Antibody Fv changes against a helix-turn-helix domain protein

The starting design is an antibody Fv that sits on a helix-turn-helix domain protein, mainly through its heavy and light CDR3 loops.

Target: MNDIKYLTTKELSQRWKLNPNTIEHWRTNGFGPHFIKIGRKILYSLDSIIAFERENIAQNTNIVKK

Starting design: VH: QVQLQESGPGLVKPSETLSLTCTVSGGSISSSLYLWGWIRQPPGKGLEWIGSINSGGIPNYNPSLKSRVTISVDTSKNQFSLKMNSMTAADTAVYYCARILIWDSSGRPPLERNAFDYWGQGTLVTVSS VL: QSALTQPPSVSGAPGQRVAISCTGSSANPESIPKVHWYQQLPRTAPKLLIYGGNKRPSGVPDRFSGSQSGTSASLVITGLQPEDEADYFCQSVDLLNVAHVFGTGTKVTVL

This is the structural model for those sequences.
Amino acid sequence: MNDIKYLTTKELSQRWKLNPNTIEHWRTNGFGPHFIKIGRKILYSLDSIIAFERENIAQNTNIVKK
Amino acid sequence: QVQLQESGPGLVKPSETLSLTCTVSGGSISSSLYLWGWIRQPPGKGLEWIGSINSGGIPNYNPSLKSRVTISVDTSKNQFSLKMNSMTAADTAVYYCARILIWDSSGRPPLERNAFDYWGQGTLVTVSS
Amino acid sequence: QSALTQPPSVSGAPGQRVAISCTGSSANPESIPKVHWYQQLPRTAPKLLIYGGNKRPSGVPDRFSGSQSGTSASLVITGLQPEDEADYFCQSVDLLNVAHVFGTGTKVTVL
């Protein structure tokens, strides 16, 4: 069956080595990957993260470094 | 069809505050699918994004202008506004409001994500004594 | 501080092909997220012309096409017509500064 993996903002910041505040700022401005809200929790599906990486990393492996 | 219209004074004295309003018709400013933006263009020059605001009233500003700019939304009038303090002659420009597409109707990133898909006609603001 | 650099002007005779480049700056040279293009006829507001690097909105003639690879994008006009005389701007986002960025603009002149 489907086994959808989600990351929190903190886990995503660790994956990309970015400040969590940058990812939060992207969220409010429509930048970054698609996310869902469950109550107060923000979750990023692995599919959404990989799609974002492919669009940005296929052009440059360092796009999301900071 | 969504339409945007800028309104406000065309002449501002140096050091005074510019105040512009964008009225949205044919669509709701409360939609979470969009941001609402302000852009300016000095005569004969290029386009500069000033800032934008989401449906929840959270703005984002161009860092070079942030200290002088306030953007706000009035959902009861379906309007959003720009205030820019300490105007100088360098701020003479045509000011546009525009809609910025972020999500499609199914909540996913569209191909036109971050495009300015509808613009107002623009209003010339001259800063002169 | 990001910039998208375009040539200041290009020109062509009616029926000819012109191309406009859009190139990311050194501040973000490894990344140009999907680029959009706008046509601005004299004394009018910009109008979305090409989105997602290469897609045309309804009503835009197929003589306008876009492409994008690596750190640059290109707008091509074939069969150049007098009404194509306008300013053209590319636009993208700067992920690091969380900003919308317009290119420097290109005036197309039809000879």

Numbering is sequential along each chain. Light CDR3 lies against target W26 and F31, heavy CDR3 follows the target loop from G30 to F35, and heavy CDR1 and CDR2 meet target N29. All structures and effects here are computed predictions and may not reflect real binding. Each mutant is made from and compared with the template, the best design so far, and its changes are kept only where stated.

The first mutant has light E30→Q and L95→V. E30 has no steady contact, while L95 touches target W26, F31, F52 and N56. The predicted association deteriorates sharply. No reliable pose emerges, perhaps because valine is too short to reach that largely aromatic patch.

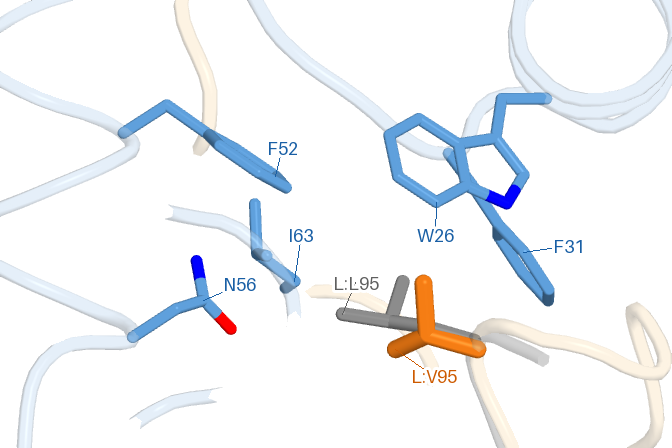
Light L95→V near target W26, F31 and F52, with the old side chain gray, the new one orange and target residues blue. The close-ups each come from a single predicted structure, whose polar contacts are dashed; the text counts only contacts that most of the models share.

Heavy N54→H and light H100→P replace residues that graze target T28 and rest on target F31, respectively. The binder is predicted to hold the target far less firmly. Its placement is uncertain; proline removes an aromatic partner for F31 and may distort light CDR3.

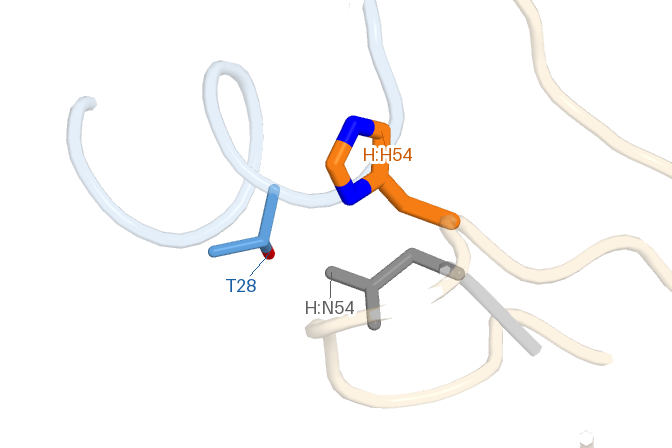
Heavy N54→H beside target T28.

Heavy N114→L comes with light K34→F and H100→Q. N114 and H100 both touch target F31, and K34 has no steady partner. The predicted outcome is a large loss of affinity. No dependable pose forms, possibly because two neighbors of F31 change at once.

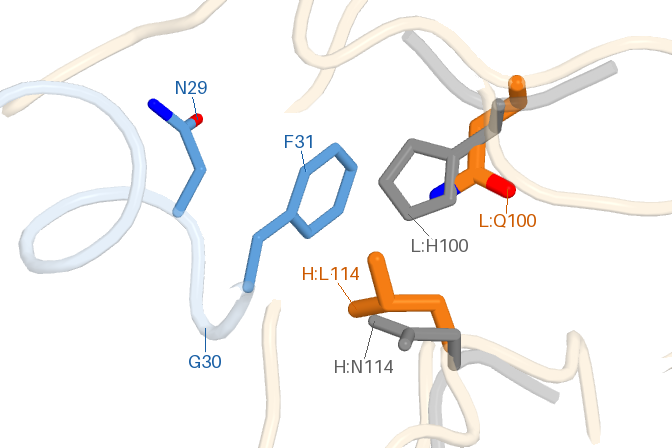
Heavy N114→L and light H100→Q around target G30 and F31.

Heavy I58→Y, R113→Y and N114→E are made together. I58 grazes target T28, R113 and N114 touch target F31, and R113 hydrogen-bonds to the backbone of target G30 and G32. The modelled association weakens greatly. The pose is unresolved, and tyrosine probably cannot reproduce arginine's backbone bonds.

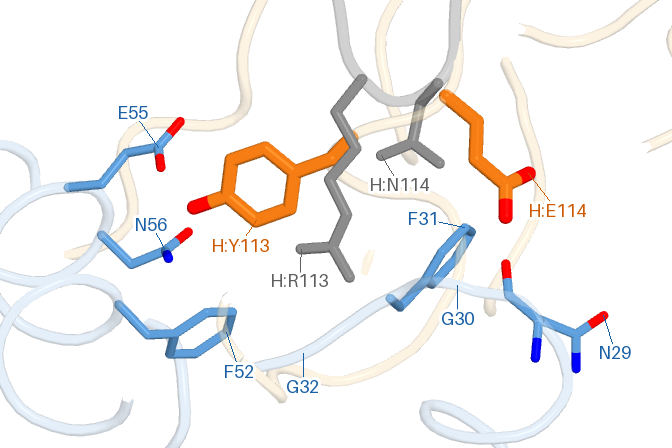
Heavy R113→Y and N114→E near target G30, F31 and G32.

Heavy L35→W and N60→L alter two residues resting on target N29, with N60 also hydrogen-bonding to it. The predicted hold is much looser. No clear pose results; leucine cannot make that bond, and tryptophan may crowd the site.

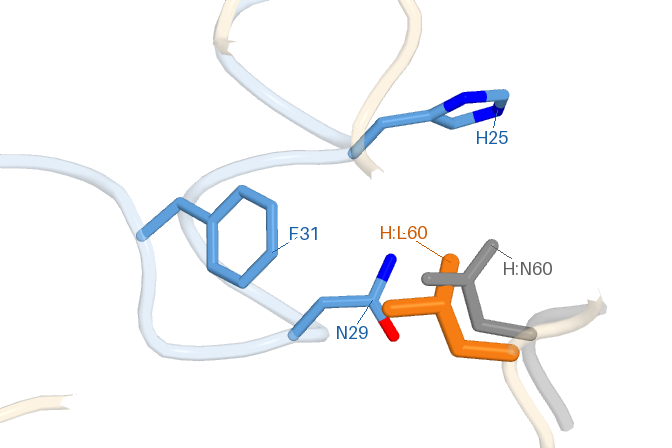
Heavy N60→L near target H25 and N29.

Heavy R108→Y and R113→Q join light V98→Y. R108 brushes target H34, R113 bonds to the target loop, and V98 nestles among target H25, W26, N29 and F31. The prediction is a steep drop in affinity. The binder has no settled position, plausibly because tyrosine overfills the valine's niche or glutamine falls short of the loop.

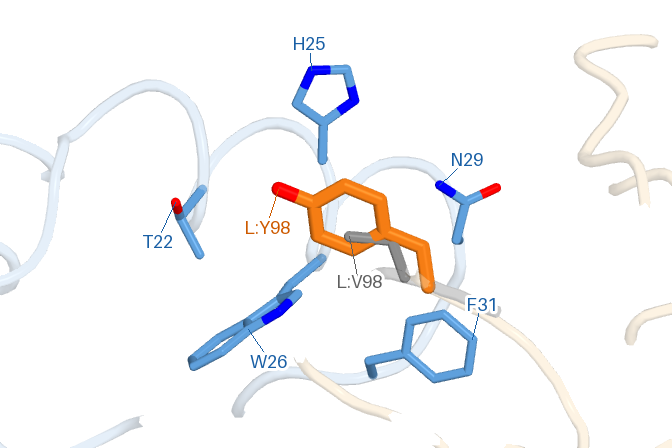
Light V98→Y among target H25, W26, N29 and F31.

Heavy N60→S and light V98→S alter that same niche and a hydrogen bond to target N29. The computed association deteriorates. In a shifted pose, S60 keeps the bond but loses its packing, and S98 touches only target F31. The serines probably leave too little surface in contact.

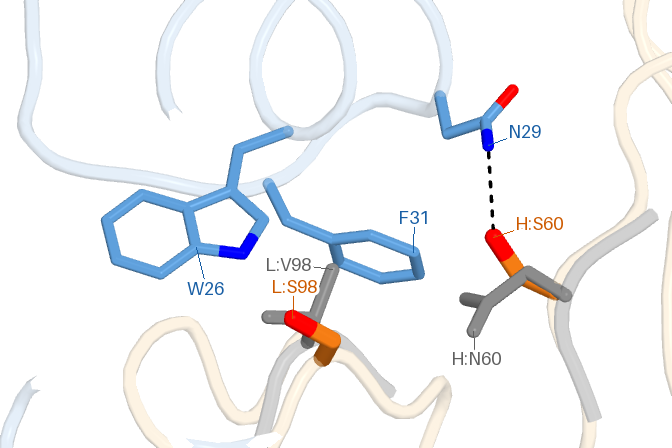
Light V98→S and heavy N60→S near target W26, N29 and F31.

Light E30→Y and L95→K revisit the free glutamate and the leucine on the target's aromatic patch. The binder is expected to hold far less firmly. No trustworthy pose appears. Lysine may fit the patch poorly, though the tyrosine could contribute.

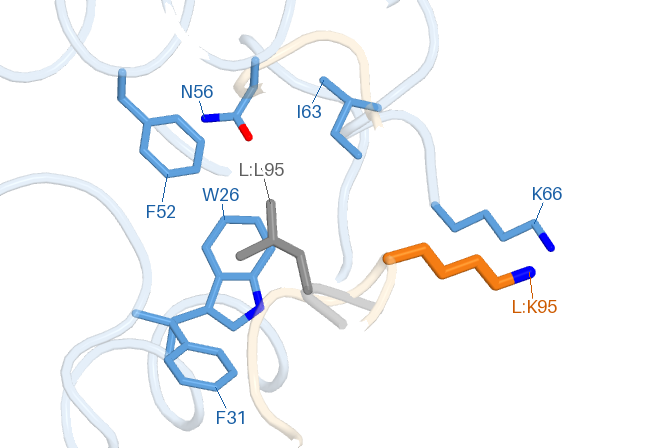
Light L95→K near target W26, F31 and F52.

Heavy E112→S and light E30→R replace two glutamates without steady contacts. Predicted affinity is about unchanged. S112 stays free and R30 only grazes target A58, so neither negative charge appears necessary.

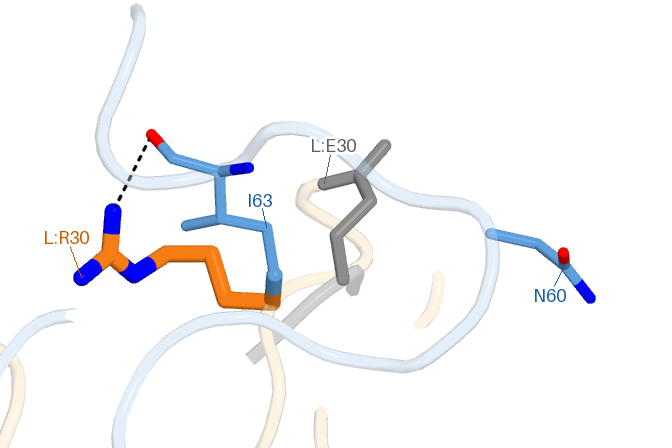
Light E30→R near target N60 and I63.

Heavy G107→S and A115→D are paired with light E30→G. Only G107 has a steady contact, a backbone hydrogen bond to target H34. The modelled association seems to hold. The pose shifts and that bond goes, while heavy N114 replaces heavy R113 in bonding to target G30, perhaps an even trade. Light position 30 again tolerates change, which points toward light L95 in the earlier paired losses.

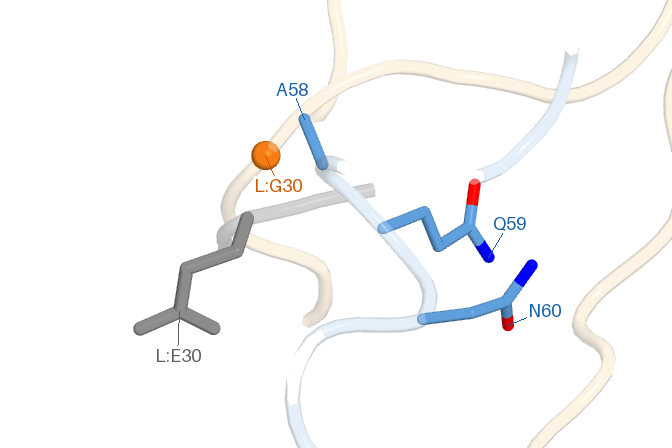
Light E30→G near target A58, Q59 and N60.

Heavy G107→S and E112→S now come together, replacing the glycine bonded to target H34 and a free glutamate. The binder is predicted to hold the target more firmly, and this mutant becomes the template. S107 has no steady contact, but S112 takes over heavy R113's bond to the target G30 backbone. In the shifted pose, heavy W103 gains target P33, and heavy P109 moves from target H34 to S48 and A51. Neither serine brought a gain in its earlier mutant, so they may reshape heavy CDR3 jointly.

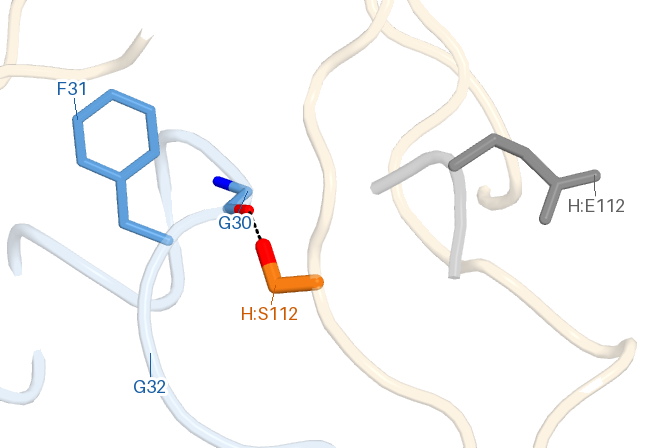
Heavy E112→S beside target G30, F31 and G32.

Light N28→D, A99→G and H100→G follow. In this template, N28 hydrogen-bonds to target N62, A99 brushes target F31 and H100 rests on it. The predicted outcome is a loss of affinity. All three lose their contacts, and light L95 leaves its packing with target W26 and F52. Adjacent glycines may make light CDR3 too flexible.

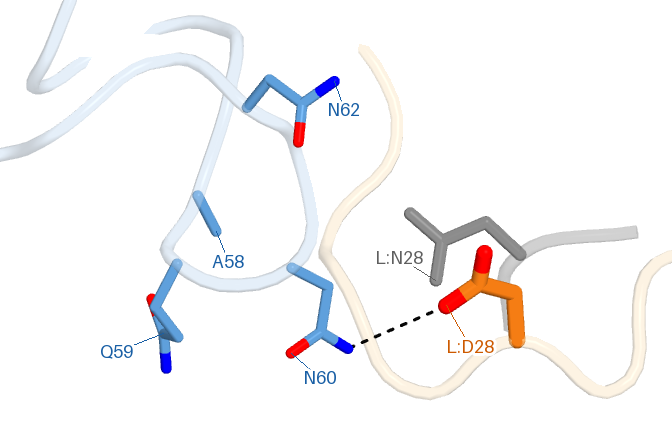
Light N28→D near target N60 and N62.

Heavy W103→I and P110→T accompany light V98→Y. W103 covers target P33, H34 and F35, P110 touches target H34, and V98 meets target H25, N29 and F31. The predicted association deteriorates badly. No reliable pose remains. Losing the broad tryptophan ring and crowding the valine's niche are both plausible causes.

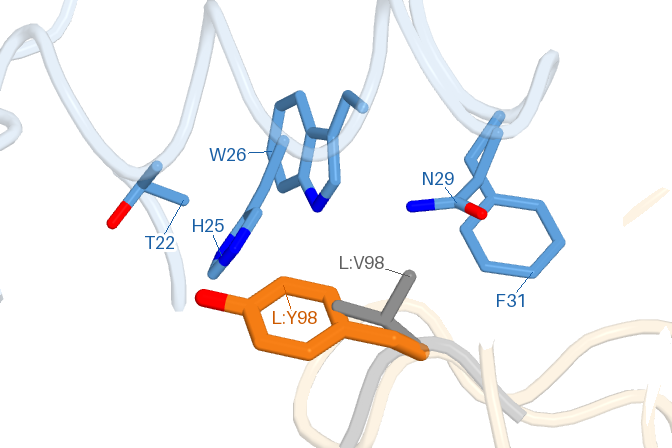
Light V98→Y near target H25, N29 and F31.

Heavy P110→V and S112→N change the proline on target H34 and the serine bonded to target G30. The modelled grip is less firm. V110 only skims H34, and N112 has no steady contact. Heavy R113 bonds to the target loop again while heavy W103 leaves target P33, suggesting a partial return to the starting arrangement.

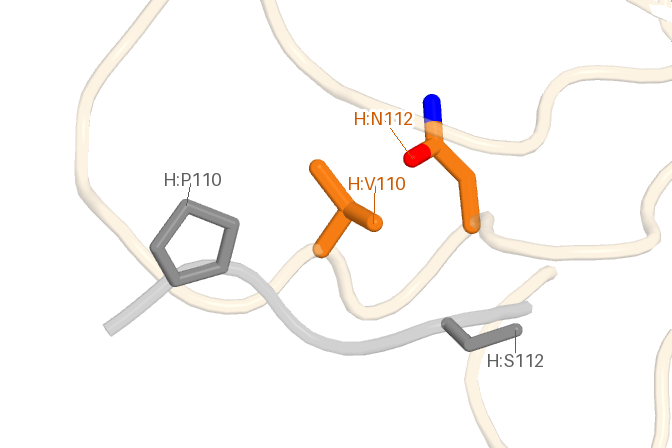
Heavy S112→N and P110→V, with no target residue near enough to draw.

Heavy P110→Y and A115→N come with light L95→R. P110 touches target H34, A115 is free, and L95 spans target W26, F31, F52, N56, Q59 and I63. The predicted outcome is a gain of affinity, and these changes enter the template. Y110 lies against H34, and N115 stays free. R95 keeps the backbone bond to W26 but packs only against F31. As the pose shifts, heavy W103 bonds to the target G32 backbone, and heavy S112 trades target G30 for F52. Tyrosine and arginine both have flat groups that can stack on rings, which may help, but no change is isolated.

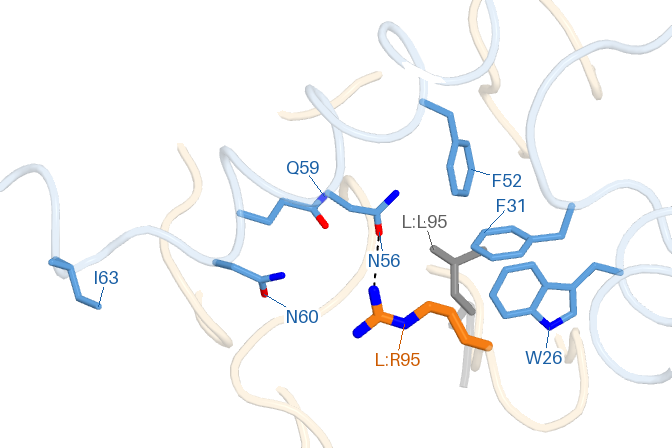
Light L95→R near target W26, F31 and F52.

Light S31→T and K55→R alter a serine grazing target Q59 and N60 and a lysine with no steady partner. The predicted association stays about level. T31 brushes target I57 and I63, and R55 forms a salt bridge with target E55, perhaps too exposed to add much.

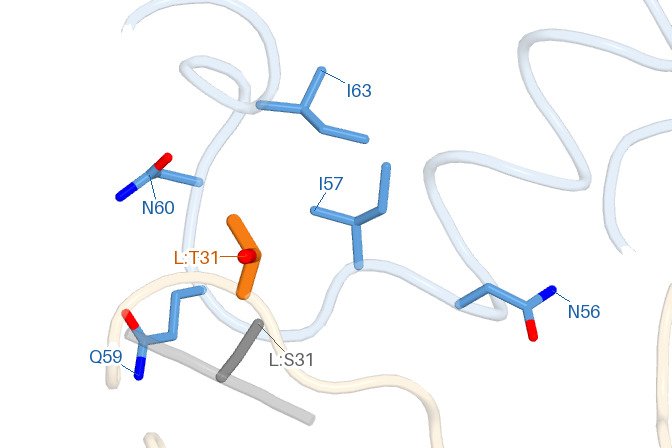
Light S31→T near target I57, Q59, N60 and I63.

Light P29→I replaces a free proline, and light S31→T again alters the serine by target Q59 and N60. The binder is expected to hold about as firmly. I29 stays free and T31 just reaches Q59, so both seem peripheral.

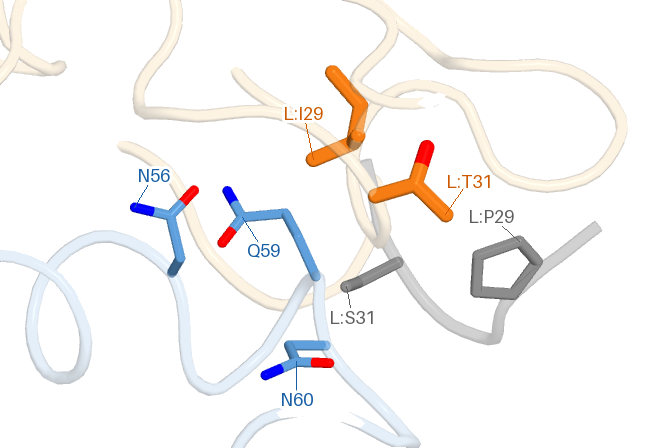
Light S31→T and P29→I near target N56, Q59 and N60.

Heavy I102→W and light K34→G replace residues resting on target G30 and E55, respectively. The prediction is a large loss of affinity. W102 bonds to the target R27 backbone and touches target T28 through G30, but G34 loses its contact. The pose shifts, and heavy W103 loses target G32 and P33. The new ring may gain its contacts by displacing more useful ones.

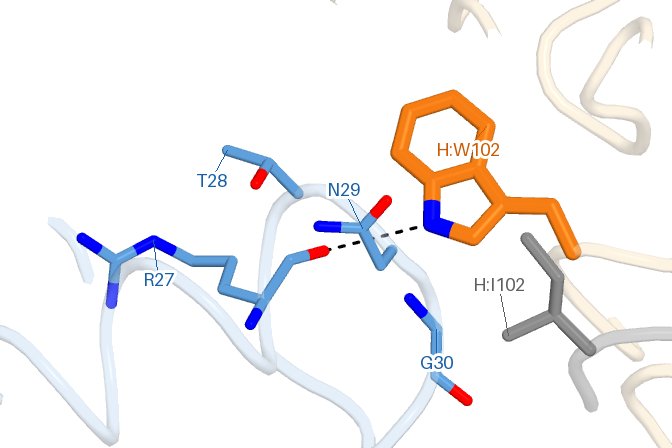
Heavy I102→W against target R27, T28, N29 and G30.

The best design carries heavy G107→S, P110→Y, E112→S and A115→N with light L95→R. It is predicted to bind far better than the start, with moderate confidence in its interface.

Final design: VH: QVQLQESGPGLVKPSETLSLTCTVSGGSISSSLYLWGWIRQPPGKGLEWIGSINSGGIPNYNPSLKSRVTISVDTSKNQFSLKMNSMTAADTAVYYCARILIWDSSSRPYLSRNNFDYWGQGTLVTVSS VL: QSALTQPPSVSGAPGQRVAISCTGSSANPESIPKVHWYQQLPRTAPKLLIYGGNKRPSGVPDRFSGSQSGTSASLVITGLQPEDEADYFCQSVDRLNVAHVFGTGTKVTVL

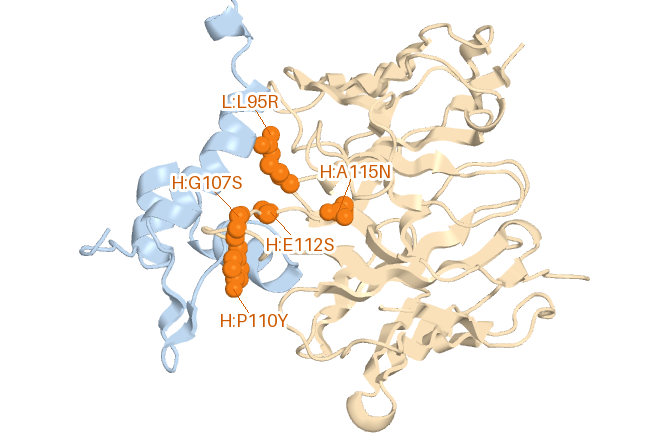
The final complex, target pale blue and binder pale orange, with side chains that differ from the start as orange spheres.

The predictions favor a binder that surrounds target F31 and follows the adjoining loop, though changes made in groups leave individual roles inferred. On the light side, they favor compact, nonpolar V93 and V98, histidine at 100, and leucine or arginine at 95, whose backbone bonds to target W26. On the heavy side, they favor aromatic W103 and Y110 over target P33 to F35, serines together at 107 and 112, and polar N114 facing the target backbone. Moderately sized heavy L35, N60 and I102 suit target N29 and G30.

The predictions argue against extra bulk at heavy 102 or light 98, serine at light 98, valine or lysine at light 95, and replacing light H100. Peripheral changes in light CDR1 and an added salt bridge to target E55 bring no clear predicted benefit.